# Reading a nanobody interface, side chain by side chain

Let's start with a phenylalanine. It sits on a strand of our target, 5-formyltetrahydrofolate cyclo-ligase from Gammaproteobacteria, where two loops of a nanobody converge on it.

Here is the target: MNKAEARELISKGFKSLTASSKSYQEKVHLDFIKDHLEKKKFSHVASYMSLPHEVSTEKINKFLTDSKNHLYLPKINSKSNKLEFVLCNKKTKFRKNSLNILEPMSEETIELEKLNAVIVPLRAFNENFQRLGFGGGFYDKTFSGVTEPEFIGLAYEFQFIKKLILEDFDLKLDVVFTDKQLL

And here is the starting nanobody: EVQLQASGGGLVQAGGSLRLSCAASGSISYIKSMAWYRQSPGKERELVAKSIFSSKDYADSVKGRFTISNDAAKNTVDLQMNSLKPEDTAVYYCNALIRSAGSRSVDLDDVWGQGTQVTVSS

Here is the predicted structure of the unmutated complex.
Amino acid sequence: MNKAEARELISKGFKSLTASSKSYQEKVHLDFIKDHLEKKKFSHVASYMSLPHEVSTEKINKFLTDSKNHLYLPKINSKSNKLEFVLCNKKTKFRKNSLNILEPMSEETIELEKLNAVIVPLRAFNENFQRLGFGGGFYDKTFSGVTEPEFIGLAYEFQFIKKLILEDFDLKLDVVFTDKQLL
Amino acid sequence: EVQLQASGGGLVQAGGSLRLSCAASGSISYIKSMAWYRQSPGKERELVAKSIFSSKDYADSVKGRFTISNDAAKNTVDLQMNSLKPEDTAVYYCNALIRSAGSRSVDLDDVWGQGTQVTVSS
């Protein structure tokens, strides 16, 4: 399966989601993240502001701000065309950027090497944990040469495409949690 | 330390069935995949079945006869072996690609269980 076929398949999957399926995904992924962070002793976590065609991080982001953890969310650095990750809390205000994505108005950045984990948005992934992203390459550019964080994918099971043909990207995922992973 | 425990082997007549189980224990933070391998005397260890997400792979010699499945109630990965043949006689090993909870390594650990003997008489 090529990238274009994969994008069409995944788009159909997201359009077919029910409120019940989304609610289940949010619960399962929250539980996996809580358990994983506790077991790994991770506390500095980068996440993303999920869009309707992305796996929802809404519950995870709320958990990270409500707990002893530190939530970091991306904003575009217009000079470098890379992402910066900034500390967020319950008081953080947001605005839309030129890509119509909410960005935090916080200026308290973290050095990328000090992140314990990064939750990376994806369209699809294969058995080698190569991911199909959203086309901007921001994560690949930003984390080029950065190996300290654990890169975590969150996905619905239908986003797994075992024989997805991908070119080698700079950023591979270390783990992927799906909504139907029972072990 | 992470351990895999394989069970369910034994002696069975040709045409019979057995169910093997593999349970993981210890400080595990993530399991990528689980698999069953087998080794007959004088042969190399070979893949029998592998489970990764929704994908299930089988050796050609066992397709249609063997089924790998997760048992969430028992927290095991099972191998149902039907229509057994004398050539299925082997020691069966479960395998997992895991990440331990305390590991500083970014690489997954390849963990093996002890073998369980399956003997199929003619």

Numbering is sequential along each chain. Every structure and binding change you'll meet is computed, and none has been observed.

That phenylalanine is the target's F129, in a hydrophobic patch with F125, F160, V175, V176 and F177. The binder's CDR1 and CDR2 lie against the patch, while CDR3 reaches the target's helical K39 and K40. We compare each mutant with the template, the best design so far.

## 1. F53V, S54D, D57V

With these CDR2 changes included, the binder is predicted to fall far behind the template. F53 lay against the target's F125, F129, F160 and T178, S54 hydrogen-bonded through its backbone to E157, and D57 paired with K162. Lost packing, a lost salt bridge or an acid near E157 could each hurt, but the mutant has no reliable pose to inspect.

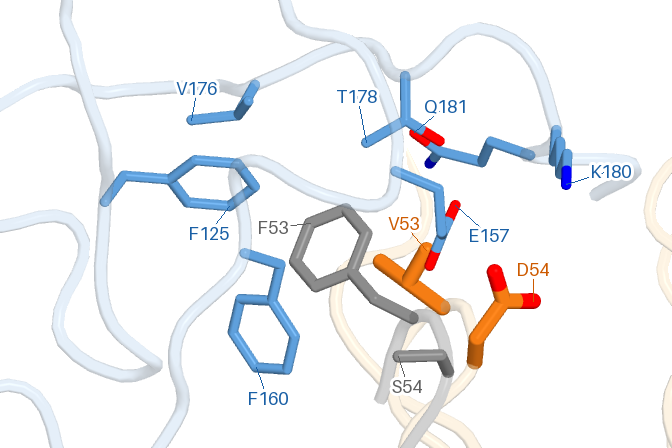
F53V and S54D overlaid on the template's pose near target F125, E157 and F160, with old side chains gray, new ones orange and target residues blue. Here and below, any dashes link polar atoms that lie close in one sampled model; only those that persist from model to model count as bonds in the text.

## 2. Y30K

As for Y30K, predicted binding is far looser. In CDR1, Y30 rests on the target's F129, V175, V176 and F177 and hydrogen-bonds to the V176 backbone. With lysine, no convincing complex forms, presumably because a flexible, charged chain suits this greasy surface poorly.

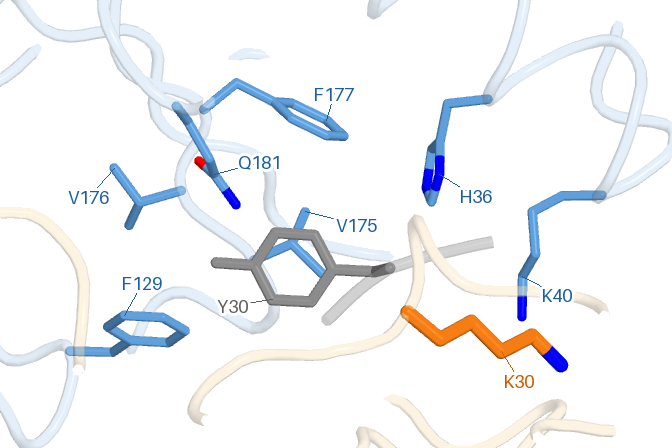
Y30K overlaid on the template's pose near target F129, V175, V176 and F177.

## 3. Y30N, I52M, F53Y

After these changes, the binder is expected to hold much less tightly. Asparagine removes the ring at 30, methionine replaces the isoleucine touching target E127, and tyrosine brings a hydroxyl to the phenylalanine cluster. The pose is too uncertain to assign blame.

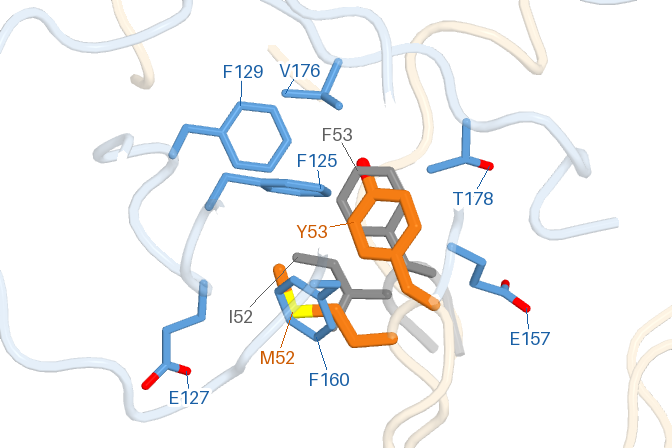
F53Y and I52M near target F125, E127, F129 and F160.

## 4. Y30F, S55K, S100E

Following these changes, the complex shows severely impaired predicted binding and no dependable pose. Phenylalanine lacks the hydroxyl for bonding to target V176. Lysine puts a like charge where S55 hydrogen-bonded to target K162, while S100 had only grazed K40. We can't separate the effects.

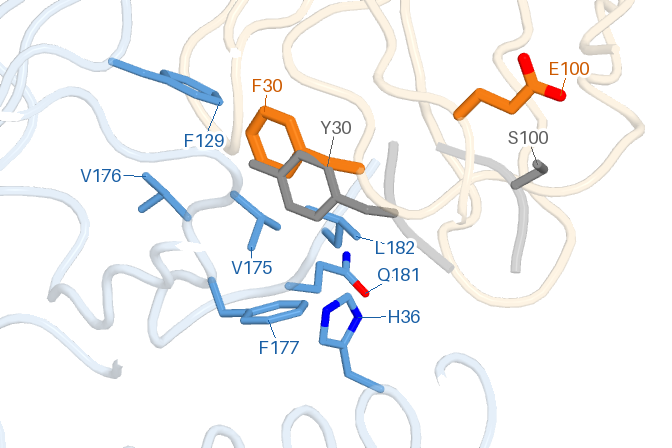
Y30F and S100E, with target F129, V175, V176 and F177.

## 5. I31E, R99E, S103T

Here, computed binding deteriorates sharply. I31 touched target L183, R99 formed a salt bridge with E150, and the S103 backbone bonded to K40. The new glutamates would face a leucine and another acid, plausible mismatches, though no trustworthy pose emerges to confirm them.

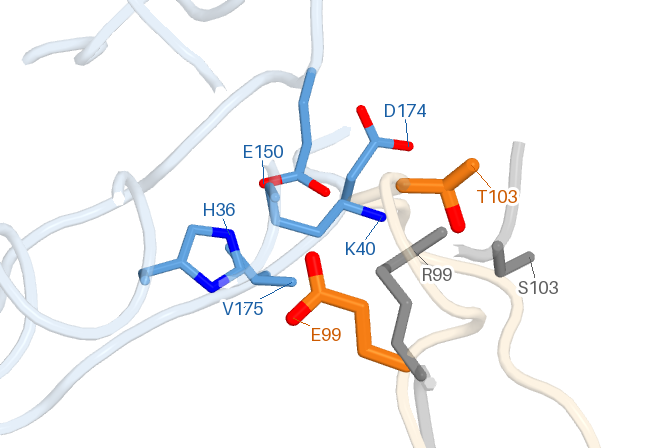
R99E and S103T overlaid on the template's pose near target K40, E150 and D174.

## 6. S29Q, Y30R, S54A

You would expect this mutant to bind far more weakly. S29 sat against the target's helix at H36, K39 and K40, and S54 met E157. The pose is again unresolved. Arginine at 30 may repeat lysine's problem, but it doesn't come alone.

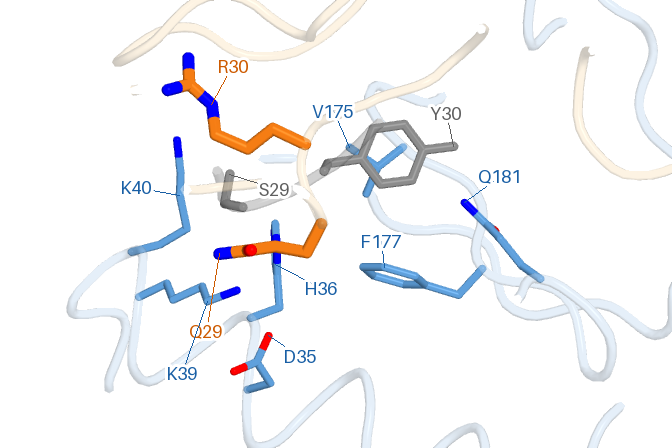
Y30R and S29Q overlaid on the template's pose near target H36, K39 and F177.

## 7. I52L, R99V, V106H

With these changes included, the binder is predicted to outbind the template. L52 keeps target E127 and adds F160. V99 gives up the E150 salt bridge but packs against K40, where arginine placed a like charge. V106 hardly reached target D174, whereas H106 lies against P149, E150 and D174 and bonds to the E148 backbone, so a polar ring seems to suit this acidic edge. CDR3 also gains backbone bonds to K39 and K40. The changes share the credit, and this becomes our template.

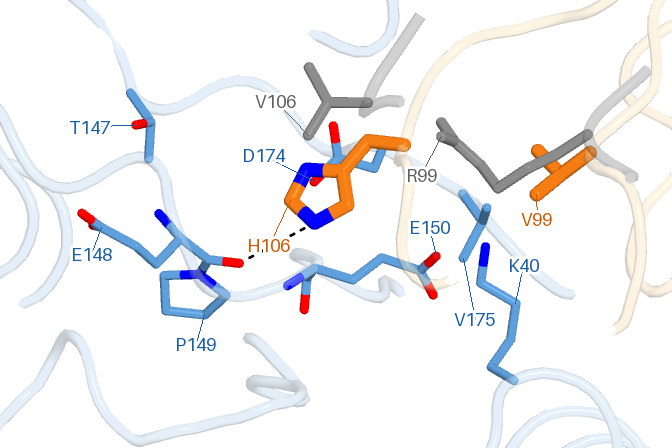
V106H and R99V near target K40, E148, P149, E150 and D174.

## 8. S29Y, K32F, R104T

For this trio, the prediction is much looser binding. Y29 meets target D35 and K39, losing serine's backbone bond to H36. The binder's residue 32 moves from target F129 to V175 and V176, and position 104 loses its faint contacts. Notice that binder Y30 leaves F129 and V175: the added bulk may be displacing it.

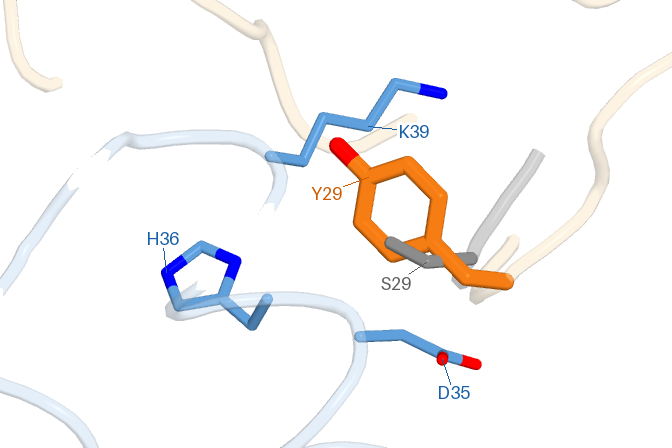
S29Y near target D35, H36 and K39, with the template overlaid on the new pose.

## 9. F53W, S55A, A101S

After these changes, the binder should hold far less tightly, by prediction. W53 touches the same target residues as phenylalanine, so its contacts explain little. However, A55 loses the hydrogen bond to target K162, S101 lets go of K39, and binder S29 leaves the helix. Those losses may add up.

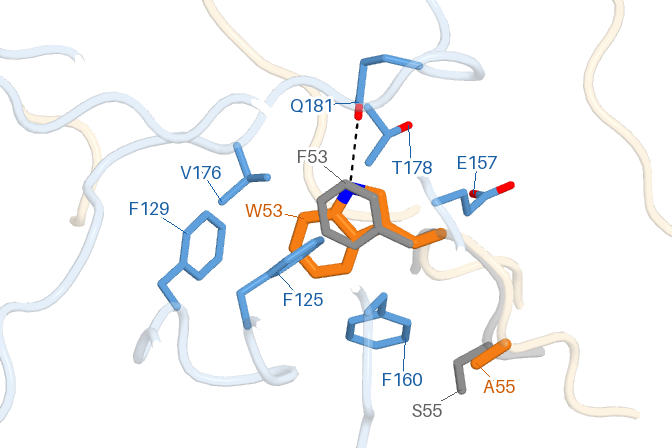
F53W and S55A near target F125, F129, F160 and T178.

## 10. S29D, M34I, H106L

Following these changes, the modelled complex shows greatly impaired binding. D29 gains a salt bridge to target K40, and position 34 loses only a glancing contact with L182. But L106 retains just D174 of histidine's partners, and CDR3 loses backbone bonds to K39 and K40. The new charge pair apparently can't compensate.

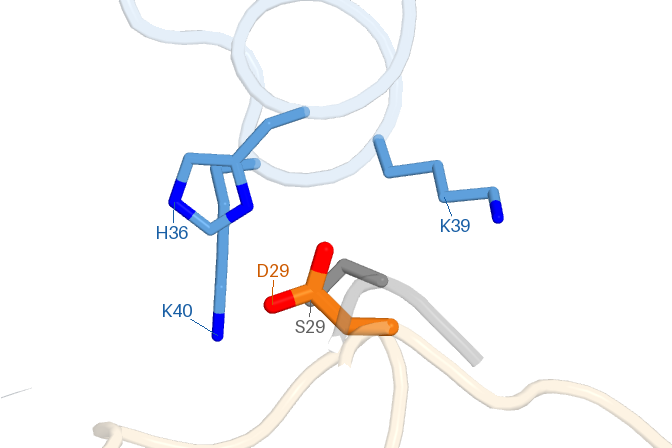
S29D beside target H36, K39 and K40.

## 11. L108Y

With L108Y, predicted binding improves. This CDR3 leucine had no stable contact, while tyrosine hydrogen-bonds to the backbone of target D174. The change stands alone, so we can credit it, probably for its reach and its hydroxyl. We carry it into the template.

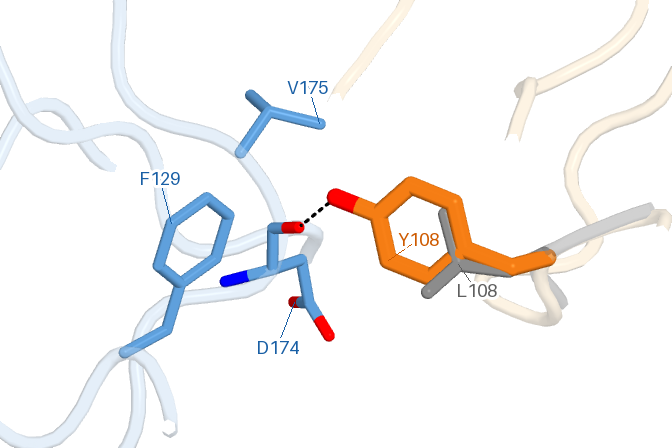
L108Y near target F129, D174 and V175.

## 12. Y30Q

One would expect Y30Q to bind far more weakly than the template. Glutamine loses the hydrophobic patch and the bond to target V176, merely brushing H36, K39 and K40, and the binder shifts. A polar side chain without a ring seems insufficient here.

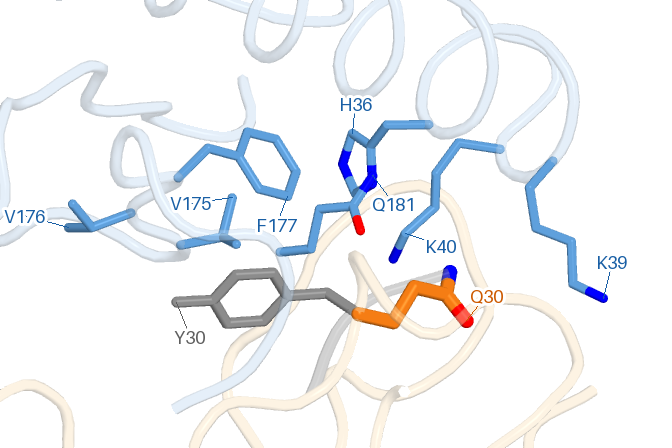
Y30Q near target H36, K40, V176 and F177.

## 13. K32N, V99R, H106Y

With these changes included, the binder is predicted to underperform the template badly. N32 still touches target F129, and R99 pairs with D174. Y106, though, trades histidine's contacts for K172, and the pose shifts, costing CDR1 contacts with K39 and K40. Tyrosine may fit this edge poorly, but it isn't tested alone.

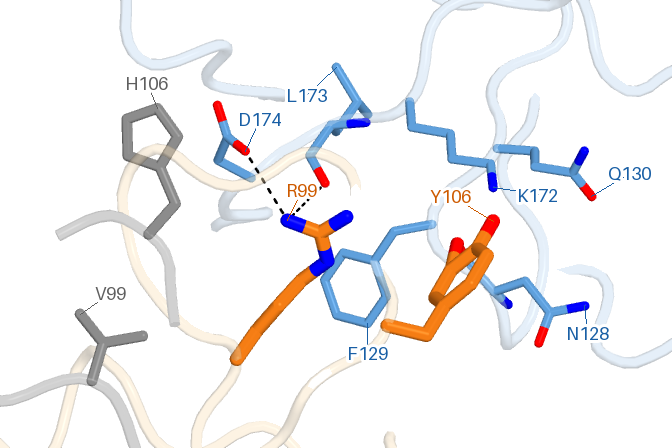
H106Y and V99R near target K172 and D174, with the template overlaid on the new pose.

## 14. Y30H

As for Y30H, predicted binding is looser, though the drop is smaller than with lysine or glutamine. Histidine keeps target V175, F177 and the V176 backbone bond, and adds a bond to Q181, but loses packing on F129 and V176. A smaller ring apparently does only part of tyrosine's job.

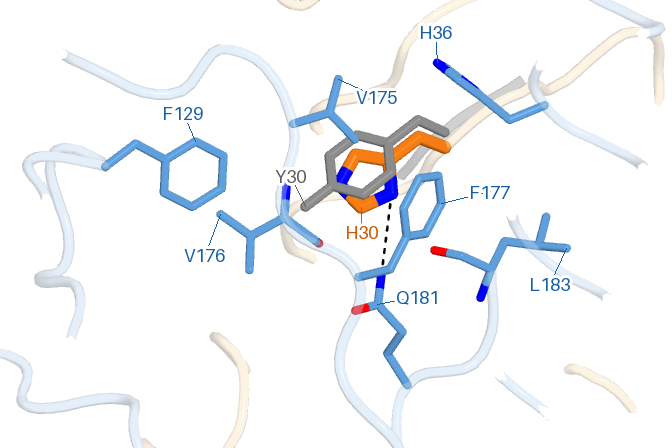
Y30H among target F129, V175, V176, F177 and Q181.

## 15. F53M, S55D, V99R

After these changes, the binder is expected to hold more tightly. M53 keeps the target's phenylalanine cluster and exchanges T178 for V176, suggesting that a flexible hydrophobic chain can serve here. D55 turns the hydrogen bond with target K162 into a salt bridge. R99 returns, still near K40 but now pairing with both E150 and D174. Arginine has appeared on both sides of our comparisons, so its value probably depends on context. The whole set becomes the template.

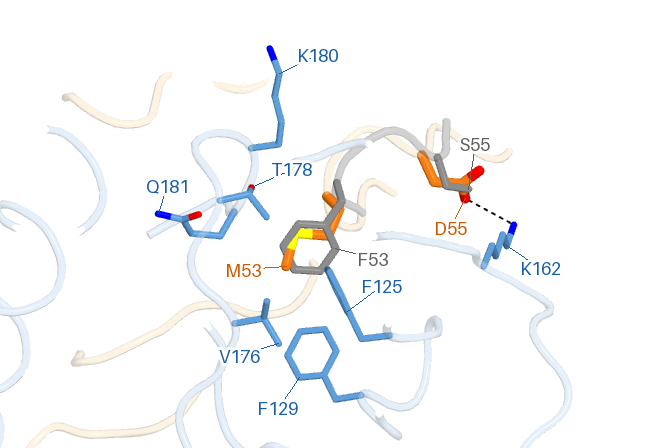
F53M and S55D near target F125, F129, K162 and V176.

## 16. M53G, S100G, Y108N

Following these changes, the complex shows drastically impaired predicted binding and a different pose. G53 abandons the target's phenylalanines, G100 loses serine's backbone bond to K40, and N108 no longer reaches D174. Each loss could contribute.

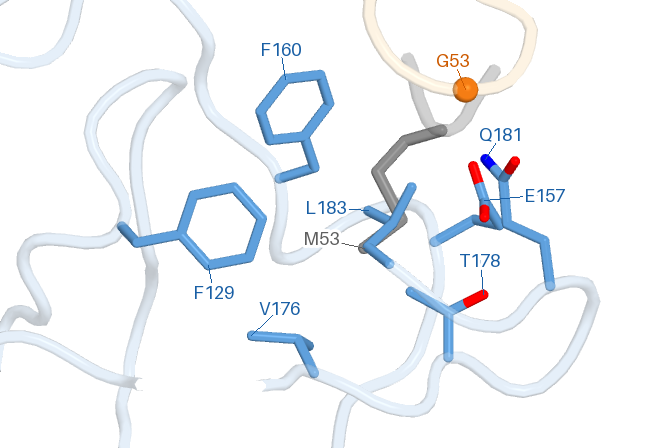
M53G near target F129, F160, V176 and Q181.

## What this target wants

The best design is mutant 15, with a confidently modelled interface and predicted binding far better than the start. It carries I52L, F53M, S55D, V106H and L108Y, with arginine restored at 99.

Here is its sequence: EVQLQASGGGLVQAGGSLRLSCAASGSISYIKSMAWYRQSPGKERELVAKSLMSDKDYADSVKGRFTISNDAAKNTVDLQMNSLKPEDTAVYYCNALIRSAGSRSHDYDDVWGQGTQVTVSS

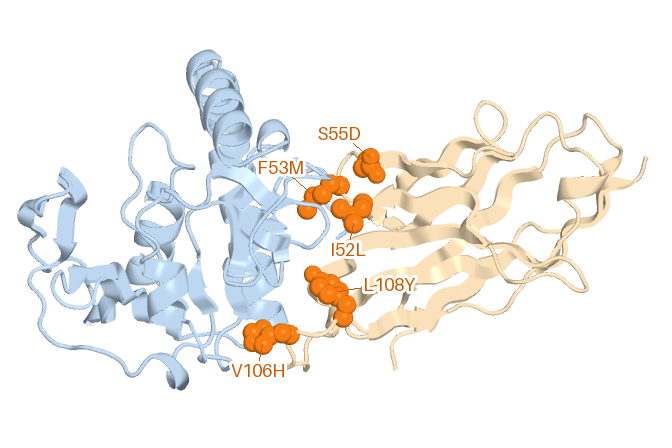
The final complex, with the target pale blue, the binder pale orange and side chains that differ from the start as orange spheres.

So what do the predictions favor? Most clearly, they favor tyrosine at binder position 30, covering the patch around target F129 and bonding to the V176 backbone. Tyrosine at 108 is the one gain traced to a single change, and it also bonds to target backbone, at D174.

The other preferences come from grouped changes and are less certain. Position 53 suits methionine or phenylalanine against the target's aromatic cluster, with leucine at 52 beside F160. Aspartate at 55 complements target K162. Histidine at 106 fits the edge around D174, where it finally also meets T147 and F151, and arginine at 99 can pair with E150 and D174.

The predictions argue against replacing Y30, above all with a charged or ringless side chain. They also suggest avoiding larger residues at 29, shrinking 53, and placing like charges opposite the target's K162 or E150.